Substitutions in a minibinder against a bacterial DUF2249 domain-containing protein

The starting design is a helical minibinder of 94 residues, modelled against a bacterial DUF2249 domain-containing protein. Every structure and every effect on binding described here comes from computation, not experiment.

Target sequence: MNLLPQNAQEIEVVGATVPFYKYEENGVTFIQFDSSKAGHPEPMINAMSGLQTIQGDEKLIMLNSKPPMGLFPKIENEFDFEHEEIKPGLTRVVFSKKGQNTTDTNFNDTTCGGGSCSN

Starting binder sequence: SFEEEFEERDWENWDWDDFSEWLDREYERRGNRRDVVRLAALVYVRIYRRYLRREGRERARKVVEGMLRQARKLFGLDREEYEELVREFEELIR

Predicted structure:
Amino acid sequence: MNLLPQNAQEIEVVGATVPFYKYEENGVTFIQFDSSKAGHPEPMINAMSGLQTIQGDEKLIMLNSKPPMGLFPKIENEFDFEHEEIKPGLTRVVFSKKGQNTTDTNFNDTTCGGGSCSN
Amino acid sequence: SFEEEFEERDWENWDWDDFSEWLDREYERRGNRRDVVRLAALVYVRIYRRYLRREGRERARKVVEGMLRQARKLFGLDREEYEELVREFEELIR
């Protein structure tokens, strides 16, 4: 499965044991790695390394054999995460930093996308 | 025993979810962070030796350094506990 755009650029990530890639889609910068074929403990090592690398509204994409459920409680104060099995045996996890809450009450986007603004 | 409980686990096939959950549970049960730190060191040694056998010293050191760098955050270790983890690991691989 080709889950990486052809224009993705390999980047150096401190502590990484697998390749990391950076690309942009729809104005959002993604950093992505694939640990689905790496042995334990590399999925966790690389997830933590990636989380330490993302800044601002960048997102980390983890491709792994299953969701790292043991990681989520350790980081949920600092990061939002969602995961989806995209095919049998392959899970895509998306991490983003929690906002610093320097904006108003609109946490979804810069517009009223997808919902009513009236409450 | 401590080592007997550890040897009963299939640590080579653990994912980090299993390991993290196990350490949290052992800490609650024992109430002794040093025993938990020793358990973590034993896991790290087995991972190090697996990589050393299969992929060589450079790869083994890279993986272990990653595990140690992150251990403070993943397991909530204070400085003394972290230094003990590193000391235990280094003694066990001598």

Binder helices 2, 3 and 4 gather around the target's Pro41, Met44, Ile45 and Met48. Helix 2 places Trp16 against target Pro41 and Met44, helix 3 brings Ile47 and Tyr51 to Pro41, and helix 4 lays Val63, Met67, Gln70 and Leu74 along the patch. At the rim, binder Asp15, Asp24, Arg59 and Lys73 form salt bridges with target Lys66, Lys74, Glu42 and Glu78, respectively. Each mutant is compared with the baseline, the best design so far.

1. Y51W is predicted to destabilize binding. Binder Tyr51, in helix 3, rests against target Pro41 and Glu42 and hydrogen bonds to Glu42. Tryptophan is larger and lacks the hydroxyl, which may spoil that fit, but the mutant cannot be placed reliably on the target. Tyr51 stays.

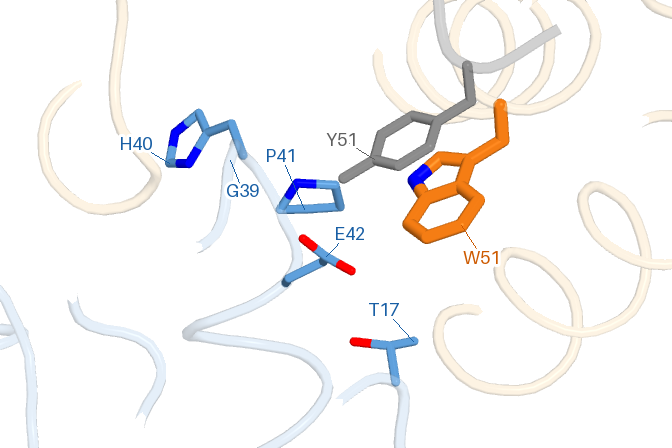
Y51W near target His40, Pro41 and Glu42, with the old side chain gray, the new one orange and target residues blue. In every panel, a dashed line is a polar contact in that particular model; a bond that most other predictions lack is treated as absent in the text.

2. Our model suggests that W16S has little effect on recognition of the target. Binder Trp16, in helix 2, covers target Pro41 and Met44. Serine gives up that packing but makes a backbone hydrogen bond to target His40, which may compensate. The baseline is unchanged.

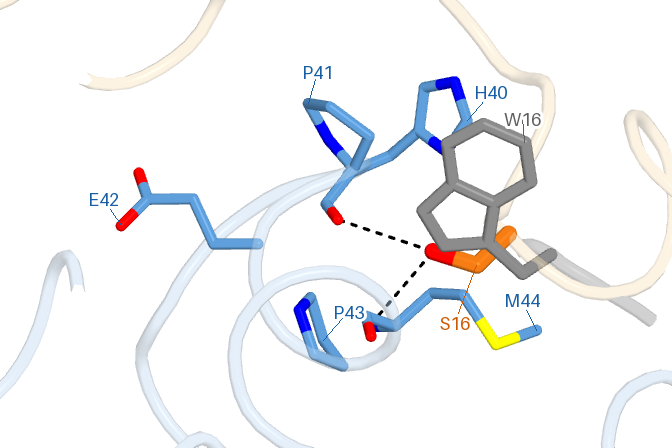
W16S beside target His40, Pro41 and Met44.

3. Against the baseline, M67V likely ties on binding. The shorter valine in helix 4 still reaches target Pro41 and Ile45, so either hydrophobic side chain seems adequate. Binder Gln70 loses its hydrogen bond to target Ser49 with no evident net cost. Met67 is kept.

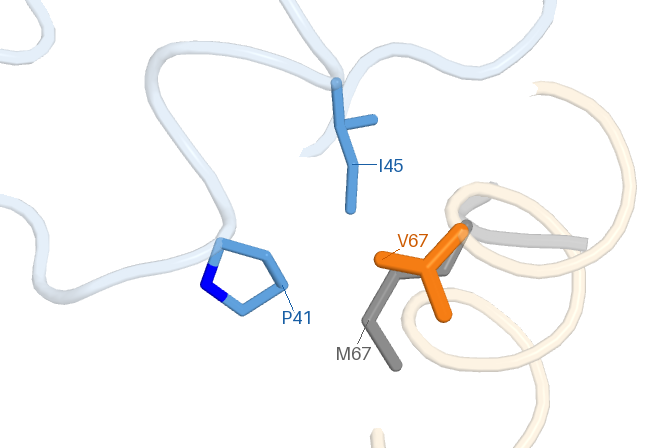
M67V beside target Pro41 and Ile45.

4. The K62V+Q70N mutant is predicted to bind better. Both positions lie in helix 4, and residue 62 only grazes target Ala16 and Thr17 in either form. Asn70 stays against target Met48 but loses the glutamine's packing on Ile45 and its hydrogen bonds to Ser49 and the Ile45 backbone. The contacts do not explain the gain, and neither substitution can be credited alone. Both enter the baseline.

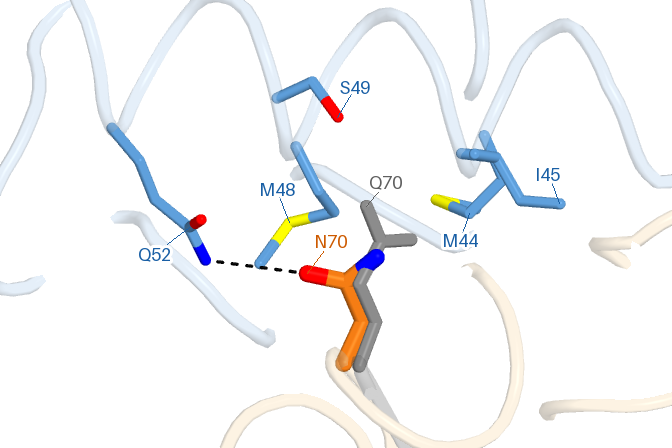
Q70N near target Ile45, Met48 and Ser49.

5. W16S, made on the new baseline, is computed to destabilize binding. Ser16 touches target Met44 but not Pro41, and this time makes no hydrogen bond to His40. Binder Asp17 also loses its packing on target Met69, as does binder Leu74 on Met48. The cost of removing the ring apparently depends on the rest of the design. Trp16 stays.

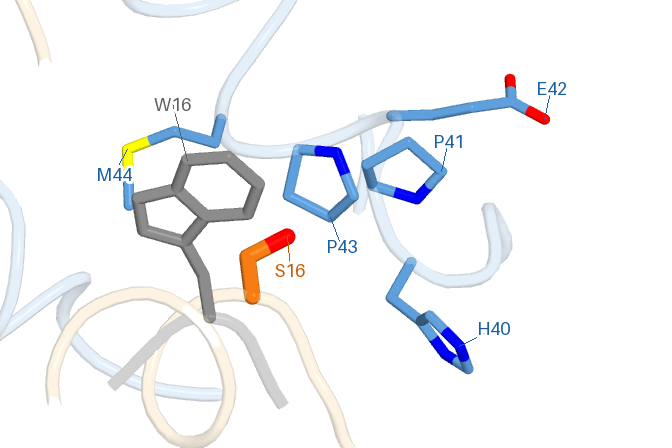
W16S with target Pro41 and Met44 nearby.

6. Our model suggests that S20P+N70D enhances recognition. Pro20, in helix 2, only brushes target Lys74, and Asp70 lies against target Met48 as the asparagine did. The main changes are elsewhere: binder Trp16 gains contact with target His40, and binder Tyr51 gains packing on Pro41 and a hydrogen bond to the His40 backbone. Binder Asp15 and Leu74 lose contact with target His40 and Met48, respectively. The pair may reseat the binder around His40 and Pro41, and both substitutions are carried forward.

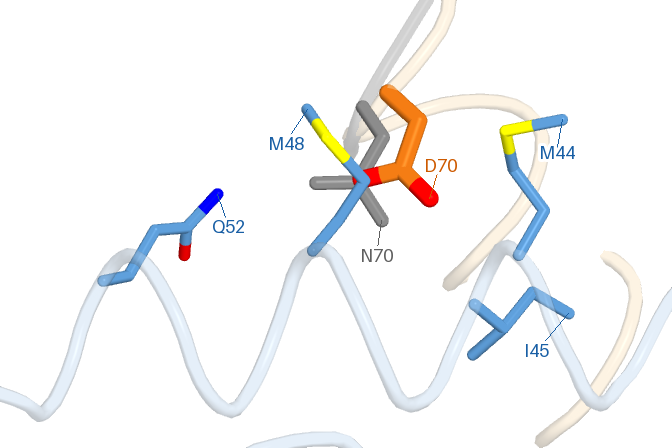
N70D near target Met44, Ile45 and Met48.

7. Y51I+D70A likely loses to the baseline on binding by a wide margin. Ile51 makes no lasting target contact, forfeiting the tyrosine's packing and its hydrogen bonds to Glu42 and the His40 backbone. Ala70 still meets target Met48, but binder Arg69 lets go of target Ile45 and Ser49, and binder Glu55 approaches the like-charged target Glu42. Either substitution could contribute, and neither is kept.

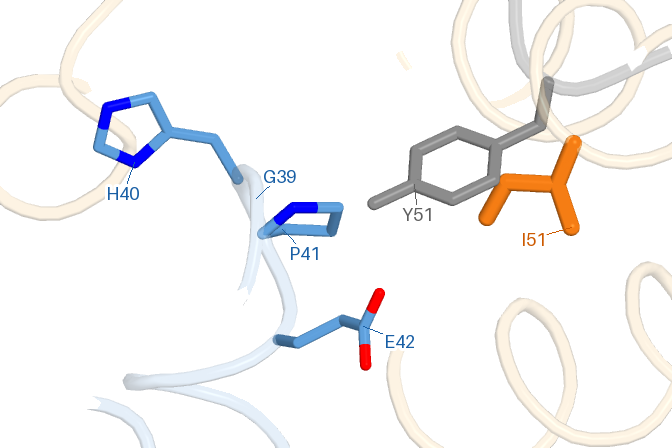
Y51I beside target His40, Pro41 and Glu42.

8. For R50Y+K73L, the modelled interface binds worse. In helix 3, Tyr50 loses the arginine's hydrogen bond to the target His40 backbone and finds no stable replacement. In helix 4, Leu73 keeps contact with target Met48 but cannot pair with Glu78. Binder Trp14 and Trp16 gain backbone hydrogen bonds to His40, apparently too little to compensate, while binder Glu55 again nears target Glu42. The baseline stands.

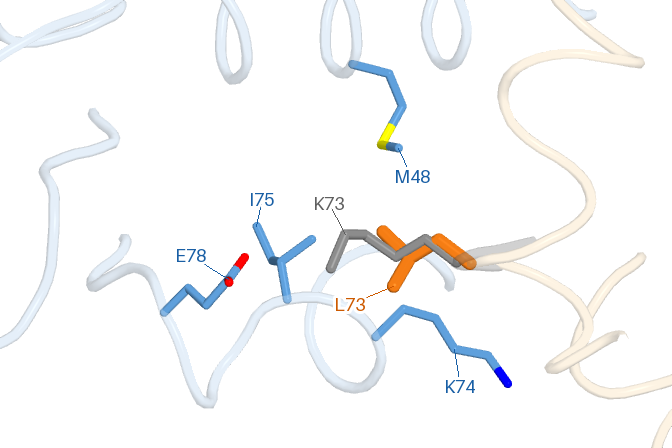
K73L near target Met48 and Glu78.

9. D70N is predicted to destabilize binding. This reversal isolates position 70 and shows that aspartate is favored over asparagine with Pro20 present. Both contact target Met48, but with asparagine binder Arg69 loses its hydrogen bonds to target Ser49 and the Ile45 backbone. Binder Val63 also leaves Ile45, although binder Leu74 regains Met48. The negative charge may act indirectly, helping to position the neighboring arginine. Asp70 stays.

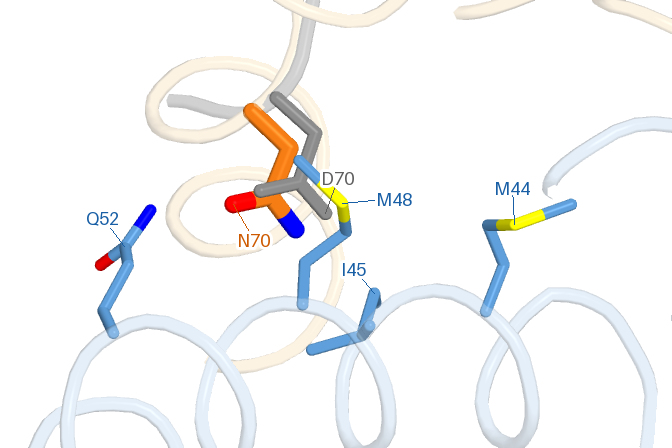
D70N beside target Ile45 and Met48.

10. Our model suggests that V62A+K73R hinders recognition. Ala62 loses the valine's marginal touch on target Thr17, while Arg73 preserves both the packing on target Met48 and the salt bridge to Glu78. Binder Glu55 moves close to target Glu42 and may be repelled, but the direct contacts explain little. The mutant is set aside.

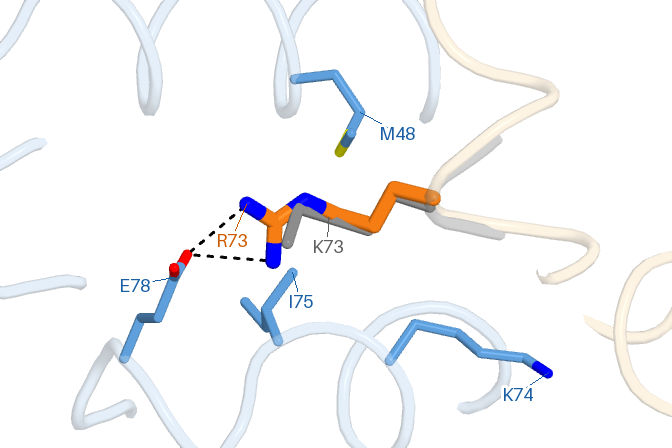
K73R near target Met48 and Glu78.

11. W14F+W16F likely ties with the baseline on binding. Binder loop residue 14 hardly reaches target His40 in either form, and Phe16 covers His40, Pro41 and Met44 as tryptophan does, so a smaller ring seems sufficient. Binder Asp17, Asp18 and Pro20 gain contacts with target Asn64, Lys66 and Met44, respectively, without a net benefit. Both tryptophans remain.

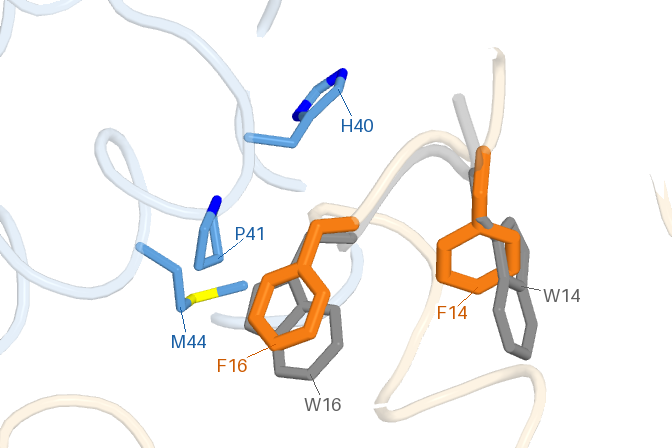
W14F+W16F beside target His40, Pro41 and Met44.

12. The R50H+L74I mutant is predicted to bind far worse. His50, shorter than arginine, loses the hydrogen bond to the target His40 backbone. In helix 4, Ile74 retains the packing and backbone hydrogen bond with the target's Lys74 but no longer contacts Met44, perhaps because it branches closer to the backbone than leucine. The two costs cannot be separated, and neither substitution is kept.

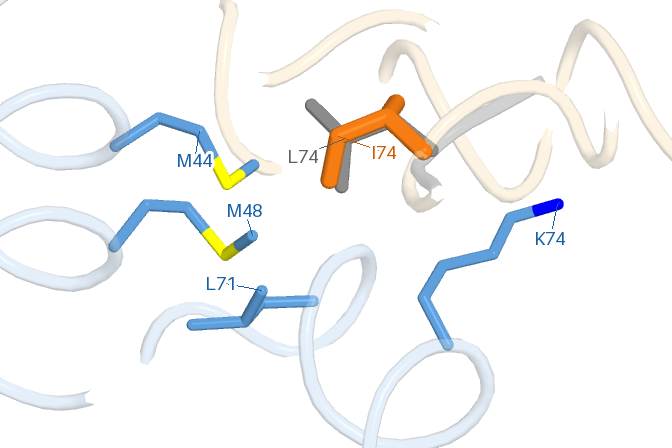
L74I near target Met44 and Lys74.

13. W16V+D17N is computed to destabilize binding. Val16 touches target His40 and Met44 but misses Pro41. Next to it in helix 2, neutral Asn17 gives up the aspartate's salt bridge to target Lys66 and its packing on Pro68. It instead rests on target Met69 and hydrogen bonds to the Met69 and Gly70 backbone, which seems not to cover the combined losses. The baseline holds.

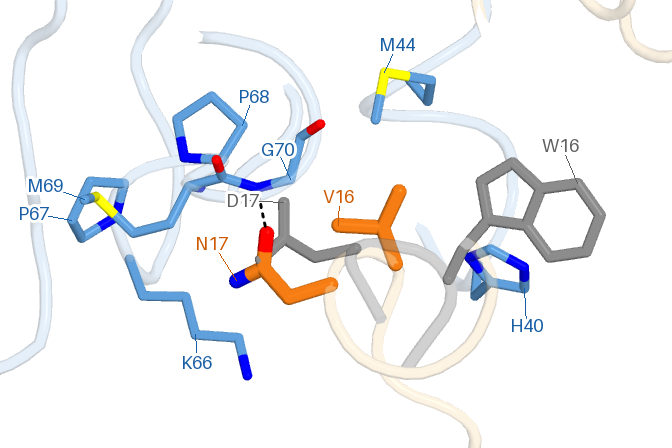
W16V+D17N near target His40, Met44, Lys66, Met69 and Gly70.

14. Our model suggests that D15E+R59F greatly hinders recognition. Glu15, in a binder loop, keeps the salt bridge to target Lys66. Phe59, in helix 4, lies against target Thr17 but lacks the arginine's hydrogen bond to the Thr17 backbone and its salt bridge to Glu42. The rigid ring may fit poorly, though the longer acid at position 15 could share the blame. Both are discarded.

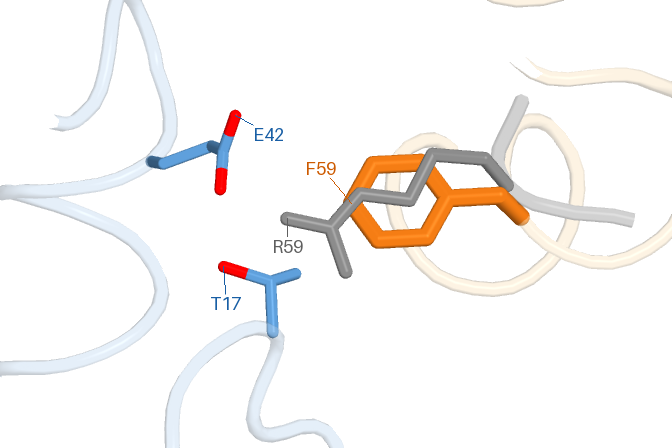
R59F near target Thr17 and Glu42, with the old binder laid onto the new pose.

15. Against the baseline, R59L likely wins on binding. Leucine gives up the same polar contacts with target Thr17 and Glu42 as phenylalanine and likewise packs against Thr17, so losing those bonds is unlikely to explain the previous result by itself. A compact aliphatic side chain may fit here without the cost of ordering and desolvating an arginine. Leu59 joins the baseline.

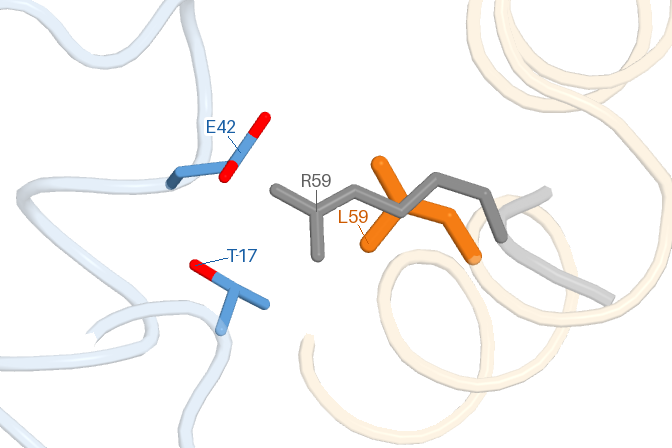
R59L near target Thr17 and Glu42.

16. For W16S+D70N, the modelled interface binds far worse. Ser16 trades packing on target His40, Pro41 and Met44 for a backbone hydrogen bond to His40. Asn70 stays on target Met48, but binder Arg69 loses its hydrogen bond to the Ile45 backbone and its packing on Ser49. Each substitution has hurt alone on an earlier baseline, so both probably contribute. Neither is kept.

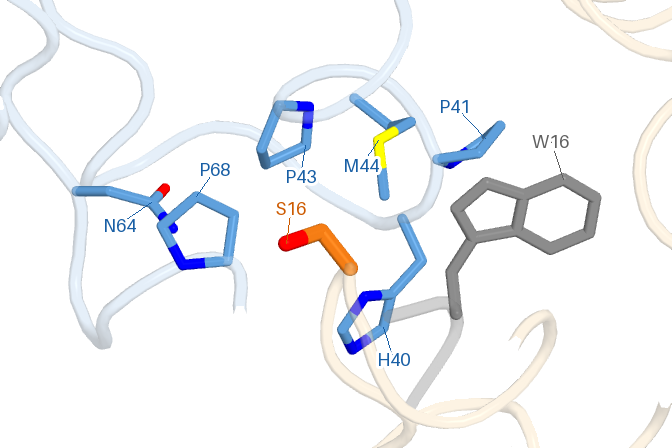
W16S near target His40, Pro41 and Met44.

17. Y51R is predicted to destabilize binding severely. Arginine could in principle pair with target Glu42, yet the mutant has no dependable pose. Tyrosine's combination of a ring against target Pro41 and hydrogen bonds to Glu42 and the His40 backbone seems hard to replace. Tyr51 stays.

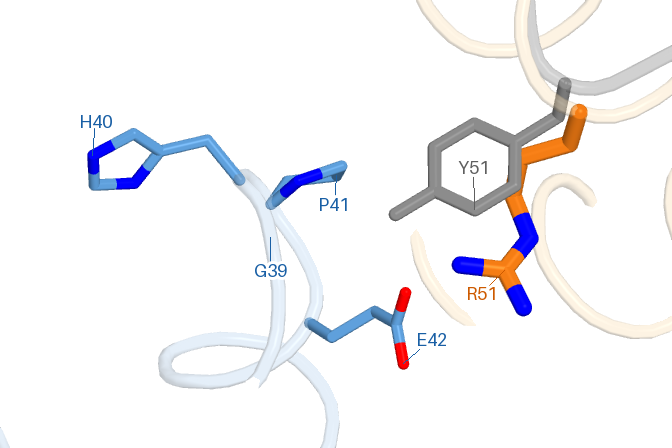
Y51R near target His40, Pro41 and Glu42, with the mutant laid onto the earlier design's pose.

The best design overall is the baseline from mutant 15, which differs from the start by S20P+R59L+K62V+Q70D. It is predicted to bind far better than the start, and its interface is modelled with confidence.

Final binder sequence: SFEEEFEERDWENWDWDDFPEWLDREYERRGNRRDVVRLAALVYVRIYRRYLRREGRELARVVVEGMLRDARKLFGLDREEYEELVREFEELIR

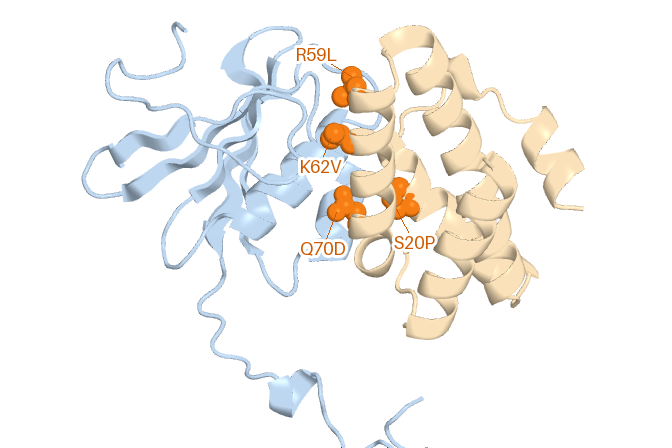
The whole final complex, with the target pale blue, the binder pale orange and side chains that differ from the start as orange spheres.

The predictions favor a binder that encloses target His40 and Pro41 with tyrosine at position 51 and an aromatic ring at 16. Hydrophobic Ile47, Val63, Met67 and Leu74 complete the cover over target Pro41, Met44 and Ile45, and valine also serves at 67. Leucine is preferred to arginine at 59, against target Thr17. Aspartate is preferred to asparagine at 70, possibly because it supports binder Arg69 at target Ile45 and Ser49.

At the rim, the favored design keeps binder Arg50 on the target His40 backbone, Asp15 and Asp17 at target Lys66, Asp24 at target Lys74, and Lys73 at target Glu78, although none is tested alone. Pro20 and Val62 also lack individual tests. The predictions argue most clearly against replacing Tyr51, putting a small residue at 16 in the improved designs, or neutralizing Asp70. With less certainty, they also disfavor phenylalanine at 59, isoleucine at 74, and poses that bring binder Glu55 close to target Glu42.